Engineer: The target is acylphosphatase from Pseudomonas: MSRFTMHACVRGRVQGVGFRHATVQQASKLGIVGWVRNLPDGSVECLITGPQQAIDDMTDWLRTGPERAGVDSLELIARELQEFDRFEQR

The starting binder is a nanobody: QVQLVESGGGLVQAGGSLRLSCAASGRTFLLKKRGWFRQAPGKEREFVAAIGRSKDERYYADSVKGRFTISRDNAKNTVYLQMNSLKPEDTAVYYCAANVRRRGLVIYPEGYLYWGQGTQVTVSS

Folding the sequences together gives this model.
């Protein structure tokens, strides 16, 4: 079963709304490893690694995020595979 | 059904730019994600970029990030690929593609039901 790594940049009202915490919870549910962090420009950045279905489910969730978020855009980059032990908030 | 037609290919010097267009006709309300793939001689078709239907959702291959920009005009049922800082290794036939499902990993050709006939992009050194 192939695993994939995607870099995601989420823009909008995405900081200060519990986005990173919710991302960790969602990744845990889906078996996604990697990390999430806030960037100084107001966006949320994450690196997600997992099987195809988990990556699809994770990117679908990122389009919306937690209830209080207002996601305006989602940009993803297919990256070379990178493995992690767990999904971390940074 | 749905027909996709690419345009905008051609010959350009390295460092130059081209803008590809992919016009959709027919039952276009069925279409969800739209993408671009390319195939160089002797190589397999590879993912370039894709764009979702709702919210600005864009995907890029790492090799084109920062140089290519995908966009769509839903009123014209057209998707664009702006290609800047072109390199000889970008030389390929570029195909646009579309699927009818919201789900499915966009980087695989197997996820796309409709394909255009392709447009040649040649980047000279």

Where do they meet?

Analyst: Numbering each chain sequentially, the binder's CDR2 and adjoining framework pair backbone to backbone with the target strand at L74, L76 and A78. CDR3 covers target F4 and a helix bearing the acidic D56, D57 and D60. All structures and effects here come from comparing computed predictions, not from measurements.

Engineer: Binder K55 hydrogen-bonds to the backbone of target V71. Does K55T improve binding?

Analyst: No, predicted binding stays about the same, so the start remains our reference. T55 finds no steady partner, while binder D56 gains contact with target D72. The lysine's bond seems dispensable.

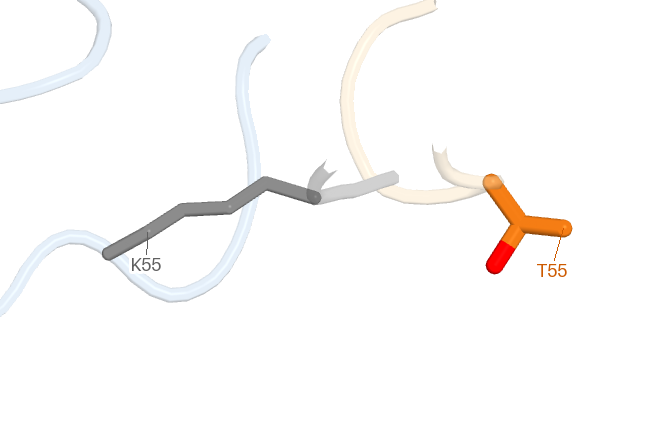
K55T, with the old side chain gray and the new orange; target residues, blue in close-ups, are too distant to appear. Here and below, any dashes link polar atoms that lie close in one sampled model; some don't hold up in repeat predictions, and the text doesn't count them.

Engineer: Binder Y59 rests against target M6 and L76, and binder G104 grazes target D56. Would you expect Y59Q/G104R to help?

Analyst: No, it should greatly hinder engagement. No reliable pose emerges. Lost hydrophobic packing or crowding by arginine could be responsible.

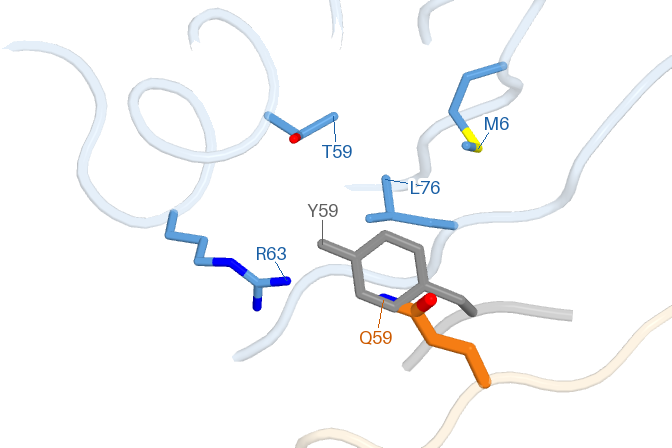
Y59Q beside target M6, T59, R63 and L76.

Engineer: K33S/Y59K replaces that tyrosine and a CDR1 lysine with no steady contact. Does this mutant hold on more tightly?

Analyst: Seemingly not; its modelled grip loosens sharply, and its placement is uncertain. A charge probably suits the nonpolar target M6 and L76 poorly, though K33S may contribute.

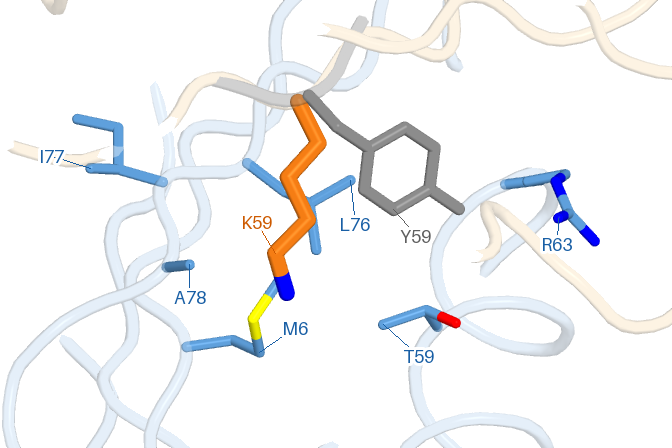
Y59K near target M6, T59, R63 and L76.

Engineer: Binder R58 pairs with the backbone of target L74 and L76. Binder L105 touches target F4 and Q52, and its backbone bonds to target D56. Would R58K/L105M be preferred over the reference?

Analyst: No; neither is predicted to bind better. K58 keeps the pairing, which needs no particular side chain. M105 keeps the packing and reaches target I55 but loses the hydrogen bond, perhaps an even trade.

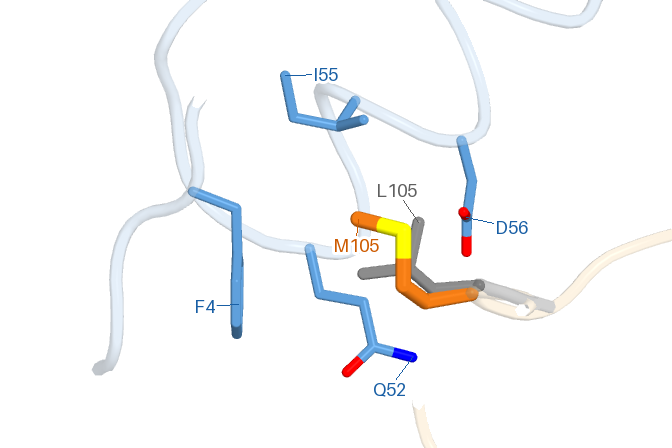
L105M among target F4, Q52, I55 and D56.

Engineer: Binder E57, in CDR2, lies against target R63 and forms a salt bridge with it. Does E57T bind less or more avidly?

Analyst: Far more avidly, by prediction, and it becomes the reference. T57 packs against target L74, and binder R102 gains a salt bridge to target D60, though binder I107 leaves target F4. Threonine favors extended strands, and removing a negative charge near the acidic helix may also help.

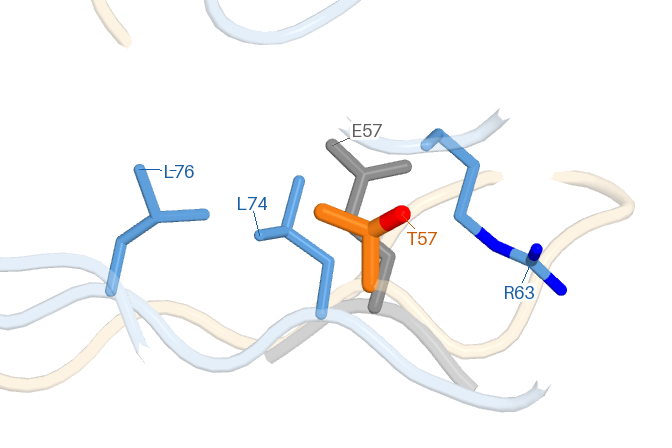
E57T with target R63, L74 and L76.

Engineer: Binder K55 now only brushes target R63. Does K55T improve binding in this setting?

Analyst: No, it is predicted to bind worse. T55 has no lasting contact, and so small a change in contacts doesn't explain the drop.

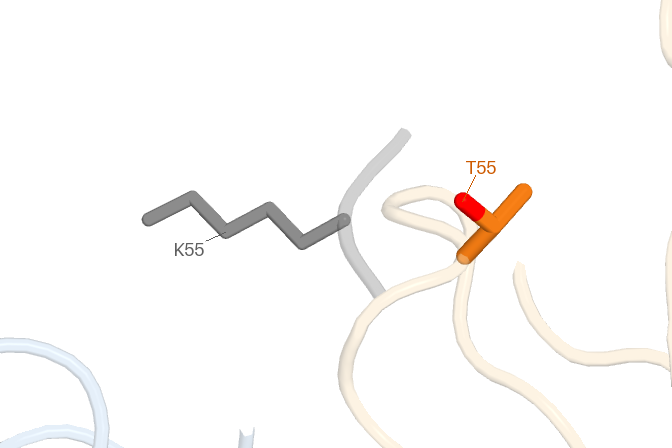
K55T, with no target residue near enough to draw.

Engineer: Binder D56 touches target S73 and pairs with the backbone of target L74, as binder R58 does. Should D56G/R58K help?

Analyst: No, it is expected to hinder engagement. K58 keeps its pairing and binder K55 gains a backbone hydrogen bond to target R63, but G56 loses touch with the target. Glycine's flexibility may loosen the loop.

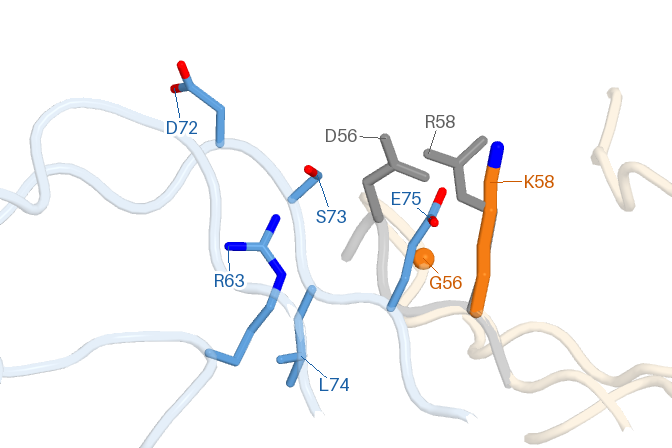
D56G/R58K beside target R63, D72, S73, L74 and E75.

Engineer: R58T alone changes that strand-pairing arginine. Does it hold on more tightly?

Analyst: Seemingly not; its computed grip stays similar, and the reference stands. T58 retains the backbone bonds to target L74 and L76, suggesting the main chain matters most here. Binder R102 loses its bridge to target D60 without evident cost.

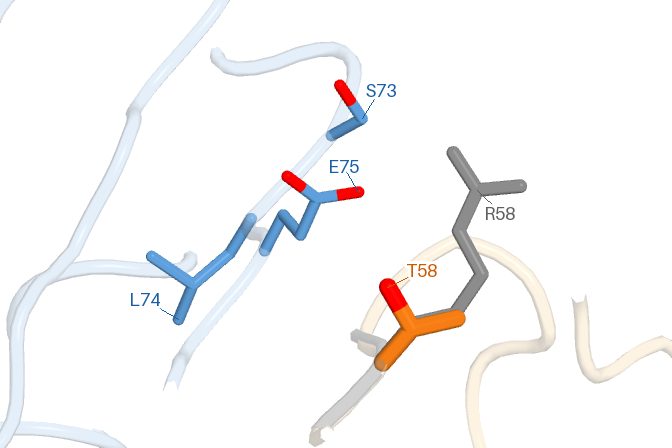
R58T alongside target S73, L74 and E75.

Engineer: Binder G104, in CDR3, now makes a backbone hydrogen bond to target D56. Would G104S be preferred?

Analyst: No; the predictions favor neither. Serine keeps the same bond, so a small side chain apparently fits without adding anything.

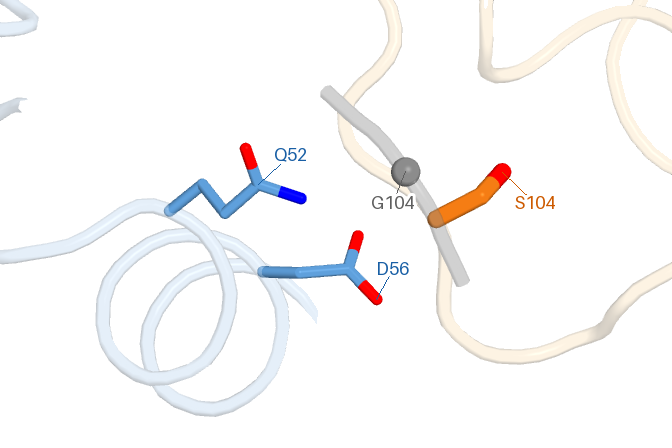
G104S near target Q52 and D56.

Engineer: Y59I/G104H replaces that glycine and the tyrosine lying on target L76. Does it bind less or more avidly?

Analyst: Less avidly, in the model. I59 still contacts target L76, but H104 loses the hydrogen bond and merely skims target Q52 and D56. Either histidine's bulk or the missing tyrosine ring could account for it.

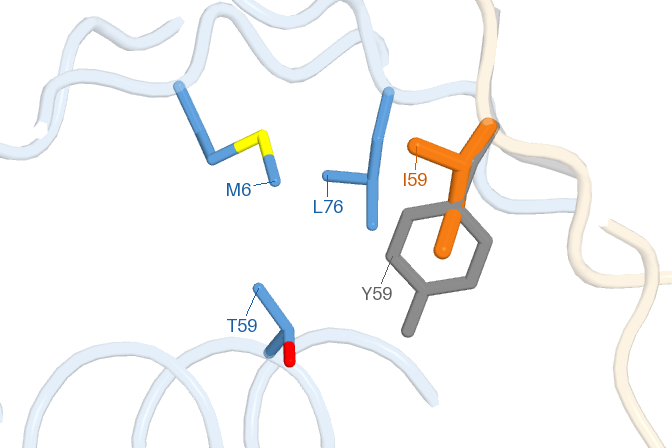
Y59I with target M6, T59 and L76.

Engineer: R58M/Y59K changes neighboring binder residues that both meet target L76, one by backbone and one by packing. Does binding improve?

Analyst: No, predicted binding is far worse, with no dependable pose. Since position 58 tolerates lysine and threonine, the charge at 59 is the likelier cause.

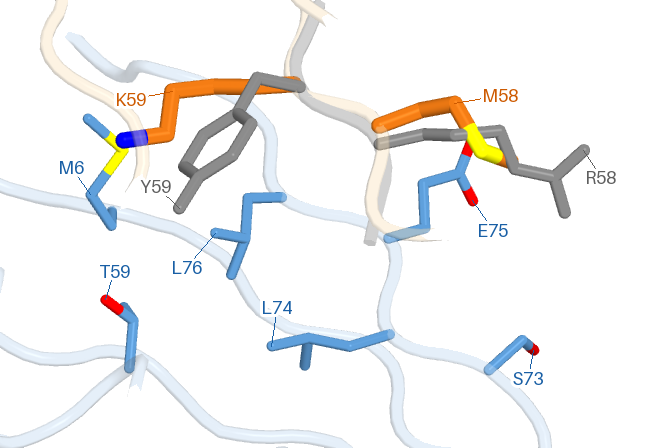
R58M/Y59K near target M6, L74, E75 and L76.

Engineer: In CDR2, G52 has no steady contact and K55 grazes target R63. Would you expect G52R/K55T to help?

Analyst: Yes, it should help, and it becomes the reference. R52 forms a salt bridge with target D60, while T55 rests on target R63 and makes a backbone hydrogen bond to it. Binder R103 gains contact with target D56, and binder I107 with target A78. Meanwhile, binder D56 releases the strand and L105 leaves target F4. Because K55T alone hurts this same background, the arginine probably drives the gain by complementing the acidic helix.

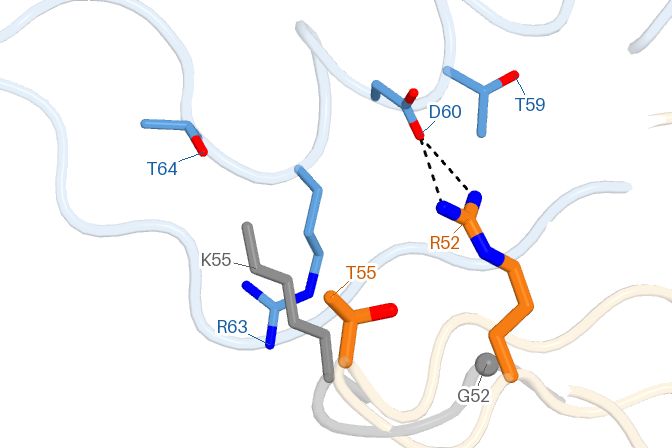
G52R/K55T beside target T59, D60, R63 and T64.

Engineer: Binder Y59 now covers target M6 and L76, and binder I107 touches target A78. Does Y59K/I107V hold on more tightly?

Analyst: Seemingly not; its predicted grip is much looser, and no trustworthy pose appears. Every mutant carrying Y59K fares this way, which points to the lysine, although it never comes alone.

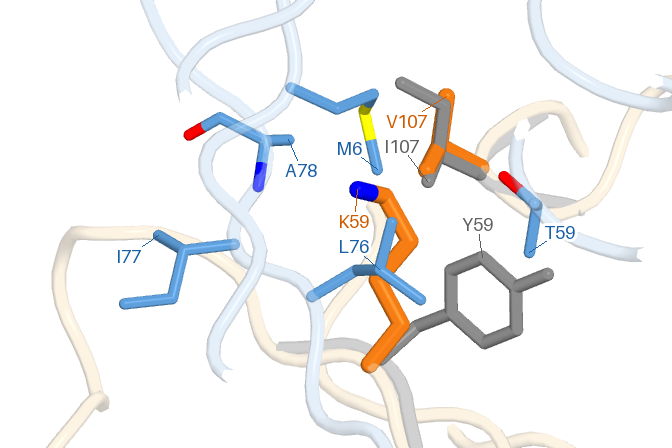
Y59K/I107V near target M6, L76, I77 and A78.

Engineer: Binder Y108 sits on target F4, next to I107 on target A78. Would I107F/Y108I be preferred?

Analyst: No, the reference is predicted to bind better. F107 reaches target F4 and M6, and binder L105 picks up target F4 and Q52, but I108 loses contact. The new packing may not make up for what is lost.

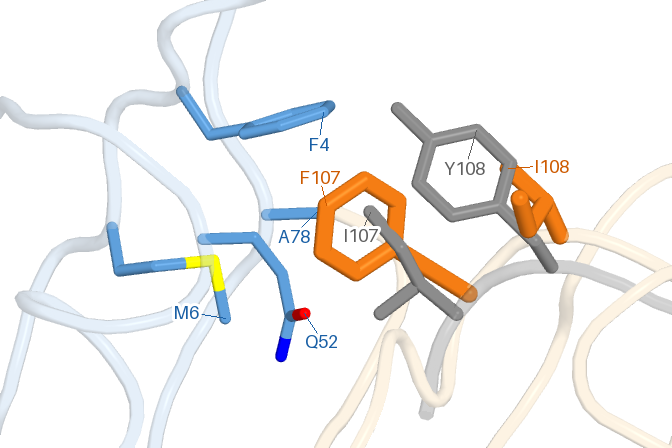
I107F/Y108I among target F4, M6, Q52 and A78.

Engineer: Binder R58 pairs with the target strand, and binder R102 bridges to target D60. Does R58Y/R102H bind less or more avidly?

Analyst: Far less avidly, as modelled. Y58 keeps the pairing and adds contact with target E75, while H102 has no steady partner. Removing both positive charges near an acidic surface may be costly. The lost bridge alone is a weak explanation, since R58T loses it harmlessly.

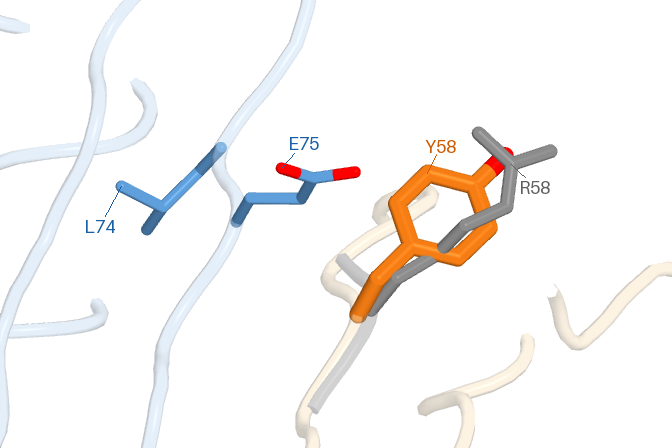
R58Y beside target L74 and E75.

Engineer: In CDR3, Y108 contacts target F4, and G111 has no steady partner. Does Y108L/G111N improve binding?

Analyst: Yes, predicted binding goes up, and both replacements are kept. L108 stays on target F4, and N111 hydrogen-bonds to target Q52. Binder L105 regains target F4 and makes a backbone bond to Q52, while binder Y60 settles against target I77. Binder R52 and R103 lose their bridges to target D60, and R103 leaves target D56. The added packing and hydrogen bonds plausibly outweigh those losses, but neither replacement can be credited alone.

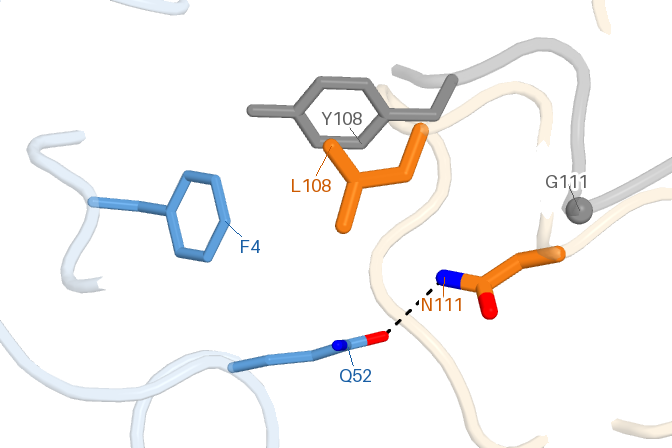
Y108L/G111N with target F4 and Q52.

Engineer: Which design is best overall?

Analyst: G52R/K55T/E57T/Y108L/G111N, which has a confidently modelled interface and is predicted to bind far better than the start: QVQLVESGGGLVQAGGSLRLSCAASGRTFLLKKRGWFRQAPGKEREFVAAIRRSTDTRYYADSVKGRFTISRDNAKNTVYLQMNSLKPEDTAVYYCAANVRRRGLVILPENYLYWGQGTQVTVSS

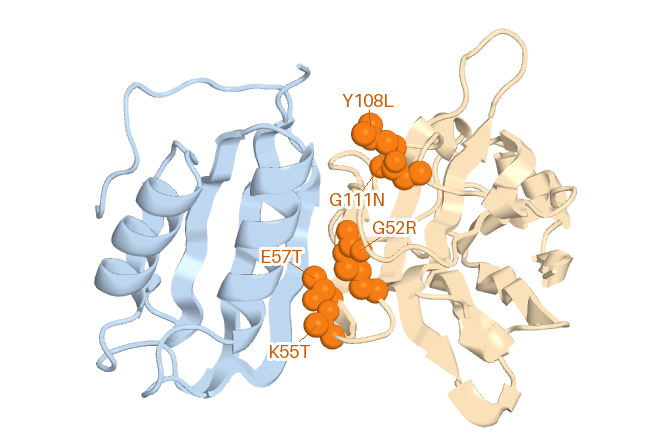
The final complex, with the target pale blue, the binder pale orange and side chains that differ from the start as orange spheres.

Engineer: What does this target want from a binder?

Analyst: The predictions favor backbone pairing from binder positions 58 and 60 to target L74, L76 and A78, with some side-chain freedom at 58 and threonine rather than glutamate at 57. Framework D62 extends the interface with a salt bridge to target R79.

They also favor nonpolar cover for target F4, M6, L76 and A78, supplied by binder Y59, L105, I107 and L108. Along the helix, they favor arginines at binder 52, 102 and 103 facing target D56, D60 and D57, a small residue at 104, and a hydrogen-bonding side chain such as N111 for target Q52.

They argue most consistently against lysine or glutamine at binder 59. D56G, I107F/Y108I and R58Y/R102H also look best avoided, though all these warnings rest on paired replacements.